# Nanobody mutations at an interface with YtxJ

The target was the bacillithiol system protein YtxJ from unclassified Bacteroidota.

Target sequence, possibly a single domain: MKWIEINNTRELEQFLANADKTQPLIIFKHSTRCSVSRMSKQLFEGEWKNDKEVYLINVVENRETSNSVASKFGIQHESPQILVIKNGRCIYDASHSMIDANTVSGYM

Starting nanobody, numbered sequentially along the chain: QVQLQESGGGLVQPGGSLRLSCAASGTTVGLHWMGWYRQAPGKERELVASIFRDGSTVYAESVEGRFTISRDNVKNTLYLQMNSLKPEDTAMYYCRDEDEDSWGQGTQVTVSS

A model of the two together, with the target as the first chain:
């Protein structure tokens, strides 16, 4: 699978604005200092069978960007957290042990 | 029922300016993620500018510094100010409400010397 890092709010805005809104855009919020988050990311990587790239925000290094996602979509911030954006809205989110690649694939 | 009505297009010479308007009903422009798109003959529709719910904006590289997206919440209208127009800006321009996945009918902009 392919991760695309989002390193600041300008990149987030550009990725959101330029995406095909009729296709899901997937954002994974990851805390590099948390073993639970590392485990969650590794499990997701191992189970993700799609060609679809997944966007990655390191919440430790890019807290402003992570908070911008929450404010833009009205979704409470969590870490680890996955969000599926489609047609300008967050249509699914999950955090912690609820993150599951097969579930996210069902939104494709 | 969401309705978006574009206006302000026309024929203009290179270097000229136009201001496009998108009057909205059945939705609230000031609370939604809104965008302007354009489609030239034989090309796919492309993003020109976006304004997010929080007021932040993004522009296509080809128009940055020349075009400005804005909105008037009292009039419930989205705008695109287009300055320093070039022949390659010739296209049908569309307003979109990203929250509602709704499009206007388009307004033609033609830049010709």
């Amino acid at each position: 699978m392919k991760w695309i890092e989002i390193n600041n709010t300008r990149e987030l805005e550009q990725f959101l604005a330029n995406a095909d809104k009729t296709q899901p855009l997937i954002i994974f919020k990851h805390s590099t200092r948390c073993s639970v988050s590392r485990m969650s990311k590794q499990l997701f990587e191992g189970e993700w069978k799609n060609d679809k790239e997944v966007y990655l925000i390191n919440v430790v290094e890019n807290r402003e960007t992570s908070n911008s996602v929450a404010s833009k979509f009205g979704i409470q911030h969590e870490s680890p957290q996955i969000l599926v954006i489609k047609n300008g809205r967050c249509i699914y989110d999950a955090s912690h042990s609820m993150i599951d690649a097969n579930t996210v694939s069902g939104y494709m | 029922q969401v309705q978006l009505q574009e206006s302000g297009g026309g024929l203009v010479q290179p270097g000229g300016s136009l201001r496009l308007s998108c009057a909205a009903s059945g939705t609230t422009v000031g609370l939604h993620w809104m965008g302007w798109y354009r489609q030239a003959p034989g090309k796919e529709r492309e993003l020109v500018a976006s304004i997010f719910r929080d007021g932040s904006t993004v522009y296509a590289e080809s128009v940055e510094g020349r075009f400005t997206i804005s909105r008037d919440n009292v009039k419930n209208t989205l705008y695109l100010q287009m300055n320093s127009l070039k022949p390659e800006d010739t296209a049908m321009y569309y307003c979109r409400d990203e929250d509602e996945d709704s499009w206007g009918q388009g307004t033609q902009v033609t830049v010709s010397s």

All structures and outcomes were computed rather than measured, so every statement about binding is a prediction from a modeled interface.

## CDR2 and the adjoining CDR1 surface

The first candidate, R53S in CDR2, was a poorer predicted binder than the starting design, which remained the incumbent. The nanobody's Arg53 had hydrogen-bonded to the backbone of target Lys72 and Gly88. Serine is probably too short to reach those groups, and the candidate had no reliable pose.

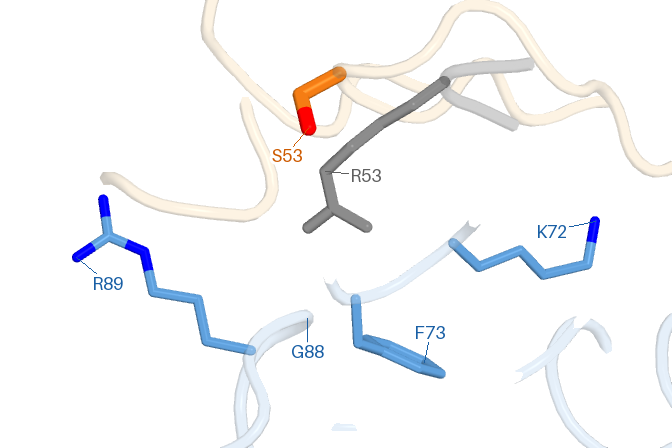
R53S near target Lys72, Phe73, Gly88 and Arg89, with the old side chain in gray, the new one in orange and target residues in blue. These views use one predicted model apiece and draw its polar contacts as dashes; some don't hold up in repeat predictions, and the text doesn't count them.

V58N, also in CDR2, was predicted to be deleterious and was dropped. Val58 had rested against Glu13, Gln14 and Ala17 on a target helix. The mutant's placement was uncertain, but a polar amide plausibly suits the alanine methyl and neighboring side-chain carbons less well than valine does.

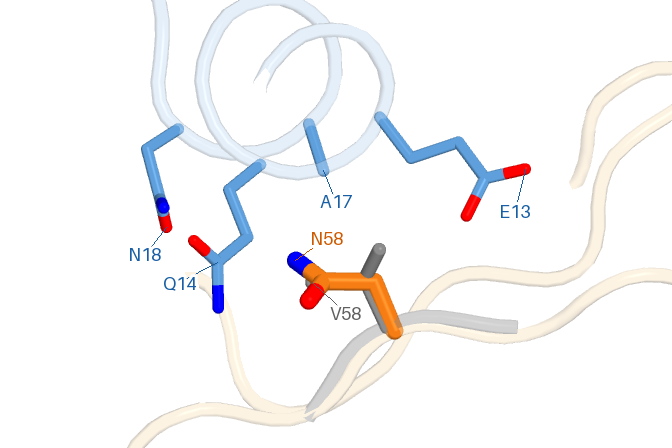
V58N laid onto the incumbent's pose, with target Glu13, Gln14, Ala17 and Asn18.

In CDR1, W33Y was expected to give a weaker binder and was not kept. Trp33 had packed against target Leu16, Lys21, Phe73 and Gly88, a largely nonpolar patch assembled from helices and loops. Tyrosine, which yielded no dependable complex, is aromatic but may cover too little of this surface.

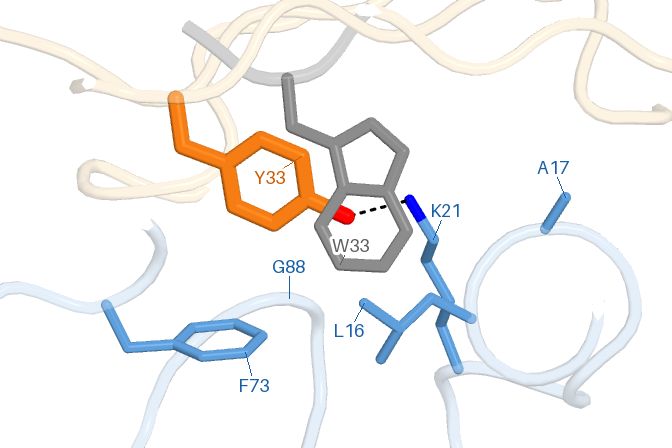
W33Y beside target Leu16, Ala17, Lys21, Phe73 and Gly88.

F52L was a predicted loss, leaving the incumbent unchanged. The CDR2 residue Phe52 had bridged two target helices, touching Glu13, Leu16 and Ala17 on one and Lys72 on the other. The mutant could not be positioned with confidence; leucine, though hydrophobic, may lack the ring's reach and flat face.

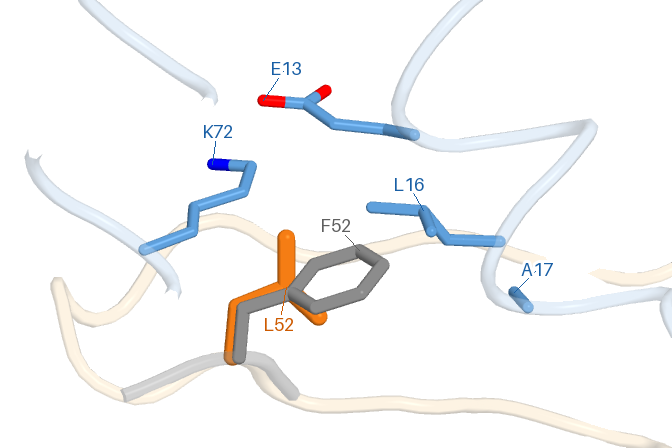
F52L superposed on the incumbent's pose, with target Glu13, Leu16, Ala17 and Lys72.

W33I was predicted to weaken binding and was set aside. No binding mode was well supported. Compact, branched isoleucine would probably leave bare much of the target surface that tryptophan had covered around Leu16 and Phe73.

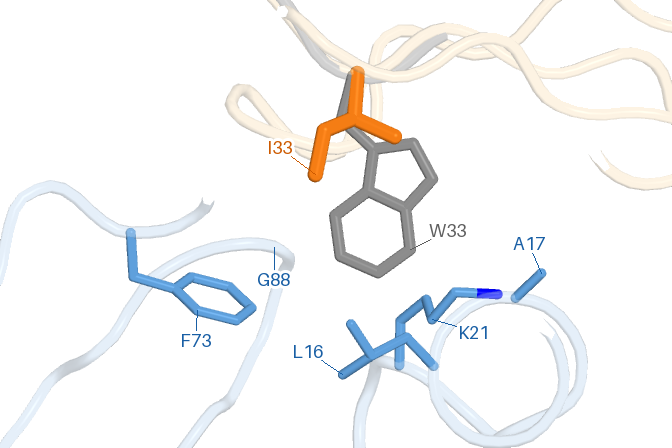
W33I placed in the incumbent's pose, with target Leu16, Ala17, Lys21, Phe73 and Gly88.

The CDR2 mutation S50P produced a poorer predicted binder and was discarded. Ser50 had only grazed target Ala17, so that contact hardly explains the result. Proline restricts the backbone and lacks an amide hydrogen, which may have disturbed the strand leading to the nanobody's Phe52. The complex was not reliably modeled.

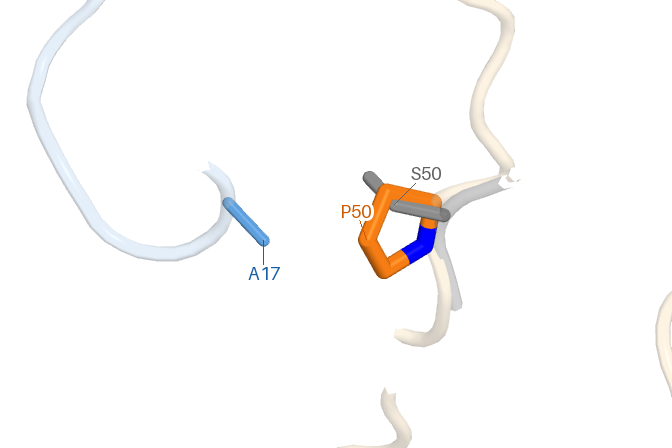
S50P laid onto the incumbent's pose, next to target Ala17.

W33L was predicted to be deleterious, and the incumbent stood. Leucine, like isoleucine, gave no trustworthy pose in place of tryptophan's packing from target Leu16 to Gly88. Hydrophobicity alone therefore seemed insufficient here.

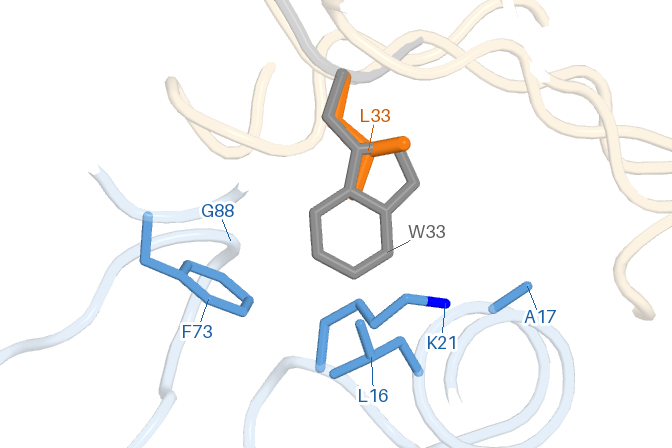
W33L overlaid on the incumbent's pose, with target Leu16, Ala17, Lys21, Phe73 and Gly88.

With F52K, the candidate was expected to be a weaker binder and was not retained. Its orientation remained unresolved. Lysine might in principle pair with target Glu13, but it removed the ring from Leu16 and Ala17 and could bring positive charge near the target's Lys72.

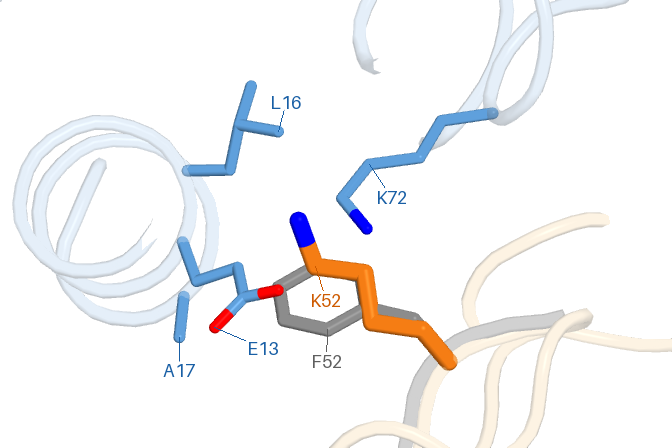
F52K set in the incumbent's pose, with target Glu13, Leu16, Ala17 and Lys72.

S50G was a predicted loss and was dropped. Glycine removed the side chain that had brushed target Ala17, and no credible complex emerged. It may have loosened the nanobody's strand, much as proline may have distorted it.

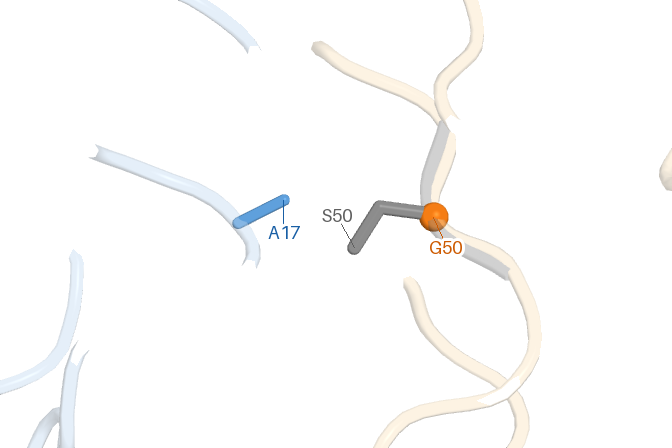
S50G laid onto the incumbent's pose, beside target Ala17.

## The CDR2 turn and nearby side chains

The double mutation D54Q/S56K was predicted to weaken binding and was not adopted. In the nanobody's CDR2 turn, Asp54 had formed a salt bridge with target Lys72, while Ser56 had hydrogen-bonded to target Glu13 and Lys72. Neutral glutamine cannot form that salt bridge, and the added lysine might crowd the site or repel Lys72. The pose was uncertain, and the two effects could not be separated.

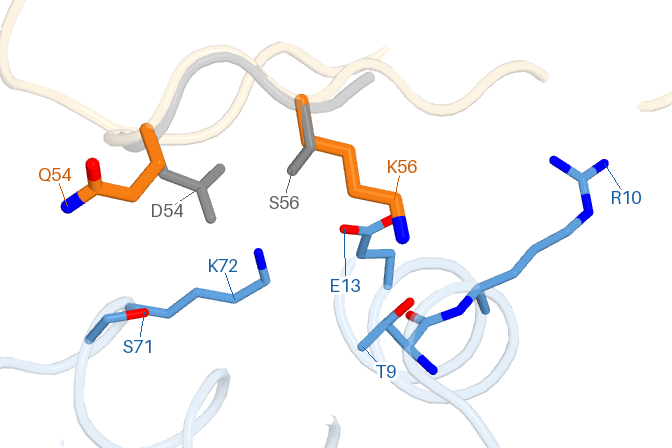
D54Q/S56K superposed on the incumbent's pose, with target Thr9, Arg10, Glu13, Ser71 and Lys72.

F52L/S56N was a poorer predicted binder, so the starting design stayed in place. The pair removed the ring between the target helices and enlarged the residue facing target Glu13 and Lys72, leaving no convincing binding mode. F52L alone had already been a predicted loss; asparagine did not rescue it, but its own effect was unclear.

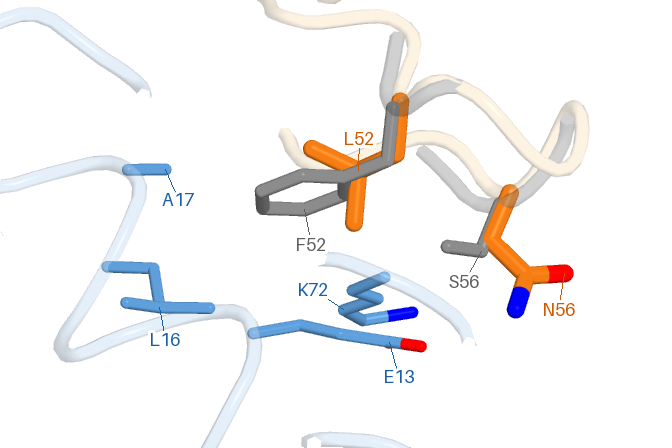
F52L/S56N placed in the incumbent's pose, with target Glu13, Leu16, Ala17 and Lys72.

S50T was predicted to be beneficial, and this candidate became the incumbent. Threonine touched target Ala17 only lightly, as serine had, so the contacts did not explain the gain. Its β-branched side chain favors strands and may have steadied CDR2, an inference consistent with the predicted losses for proline and glycine.

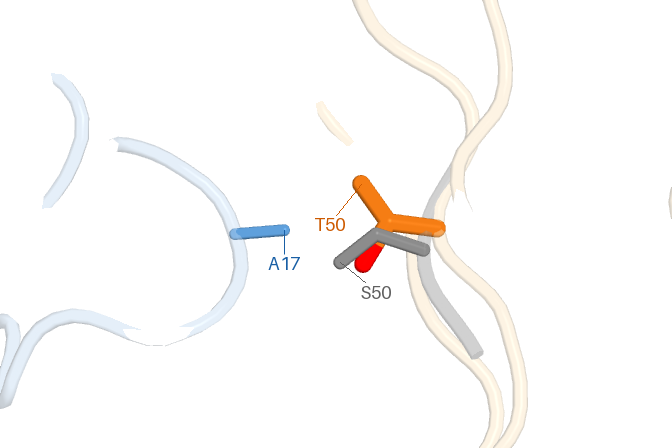
S50T next to target Ala17.

Introduced into the Thr50 design, W33Q was expected to give a much weaker binder and was discarded. Glutamine substituted a flexible, polar group for the ring system lying on target Leu16, Lys21, Phe73 and Gly88, and no pose was dependable. Together with tyrosine, isoleucine and leucine, it suggested that this patch favors a side chain both broad and hydrophobic.

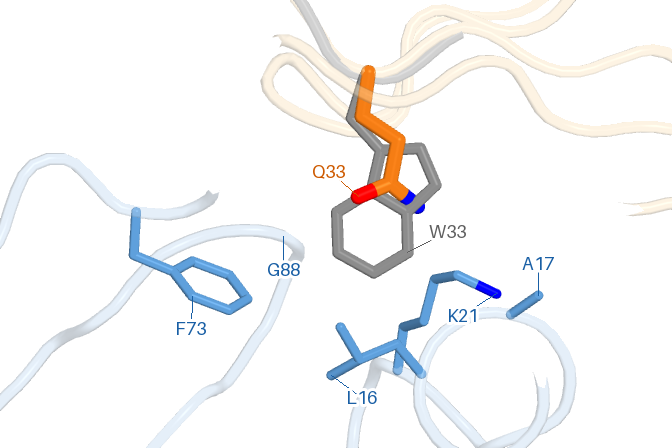
W33Q overlaid on the incumbent's pose, with target Leu16, Ala17, Lys21, Phe73 and Gly88.

L31E/S56G was a large predicted gain and was carried forward as the new incumbent. Position 31 in CDR1 had no persistent target contact as either leucine or glutamate. Gly56 gave up serine's hydrogen bonds to target Glu13 and Lys72, keeping only a marginal contact with Glu13. Elsewhere, the nanobody's Arg53 gained a hydrogen bond to the backbone of target Phe73, while its Asp54 came close to the like-charged target Glu13.

Glycine allows backbone angles that other residues adopt less readily, so it may have let the turn settle against the target. Neither mutation was tested alone, however, and the gain could be credited only to the pair.

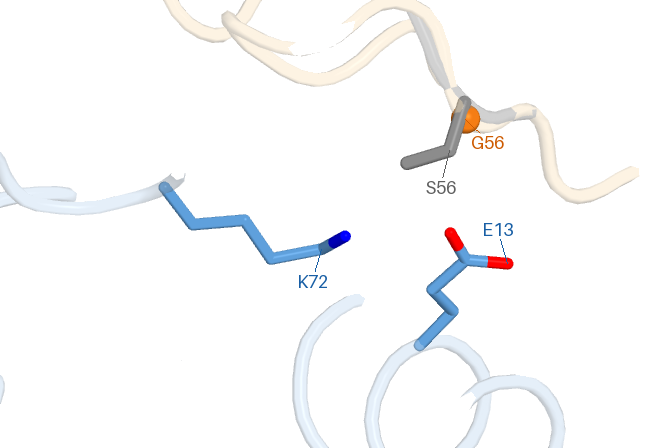
The S56G mutation with target Glu13 and Lys72.

G56R was predicted to be strongly deleterious, and the glycine was kept. Arginine might complement target Glu13, which Gly56 had just skimmed, but the candidate could not be confidently placed. Bulk, lost backbone freedom or repulsion from target Arg10 and Lys72 could each be responsible. A preference for a small residue would also fit the earlier double mutants carrying lysine or asparagine here.

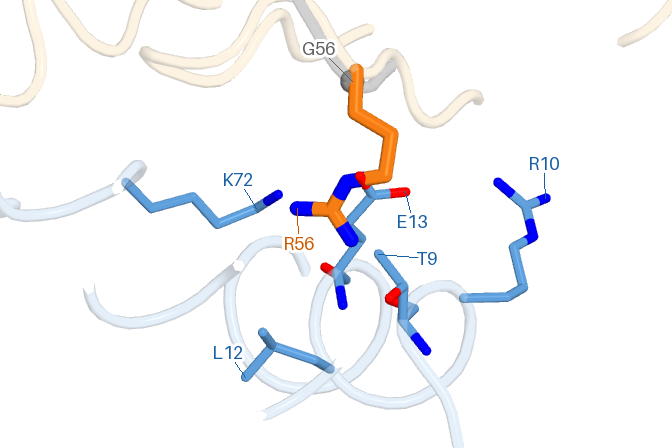
G56R laid onto the incumbent's pose, with target Thr9, Arg10, Leu12, Glu13 and Lys72.

## CDR3 and the target strand

D99E in CDR3 was predicted to strengthen binding and was retained. In the incumbent, Asp99 had simply packed against Arg89 on a target strand. Glu99 preserved that packing and added a backbone hydrogen bond to Arg89, while the nanobody's Arg53 lost its bond to the target's Phe73 backbone. The extra methylene may have let CDR3 sit more comfortably along the arginine while conserving negative charge, although no salt bridge was modeled at this position.

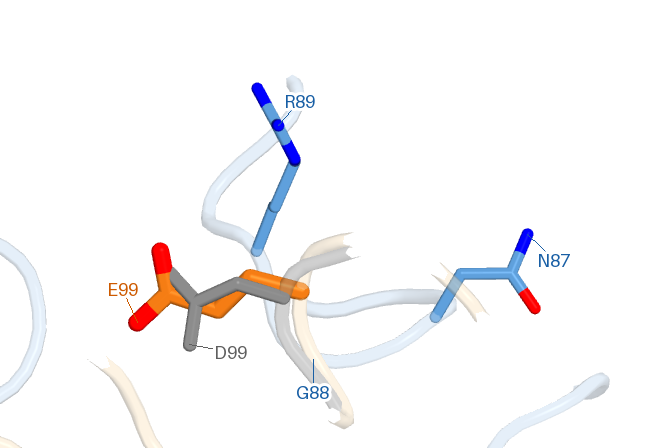
D99E beside target Asn87, Gly88 and Arg89.

## The resulting interface

The best design overall carried L31E/S50T/S56G/D99E. It was expected to be a much stronger binder than the starting nanobody, and its interface was modeled with confidence.

Final sequence: QVQLQESGGGLVQPGGSLRLSCAASGTTVGEHWMGWYRQAPGKERELVATIFRDGGTVYAESVEGRFTISRDNVKNTLYLQMNSLKPEDTAMYYCRDEEEDSWGQGTQVTVSS

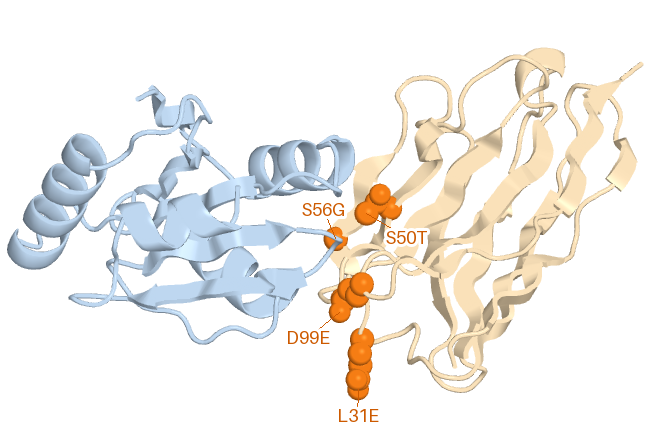
The whole final complex, with the target in pale blue, the nanobody in pale orange and side chains that differ from the start as orange spheres.

The predictions favored a binder with an aromatic core: Trp33 over target Leu16, Lys21, Phe73 and Gly88, and Phe52 between the helices bearing target Ala17 and Lys72. The nanobody's Val58, Thr50 and framework Leu47 completed the packing around that alanine. Valine was preferred to asparagine at position 58, and threonine to serine at position 50.

Charged residues bordered this core. The nanobody's Arg53 ended up packed against target Lys72, and its Asp54 formed a salt bridge with that lysine and a hydrogen bond to target Ser71. Framework Glu64 paired with target Arg10, while Glu98 and Glu99 in CDR3 lay against target Lys21 and Arg89, respectively. Of these positions, only 99 was changed with a predicted gain, favoring glutamate over aspartate. Glycine at position 56 was favored in combination with Glu31.

The predictions argued against smaller or polar replacements for Trp33 and Phe52, shortening Arg53 to serine, proline or glycine at position 50, and a long, positively charged side chain at position 56.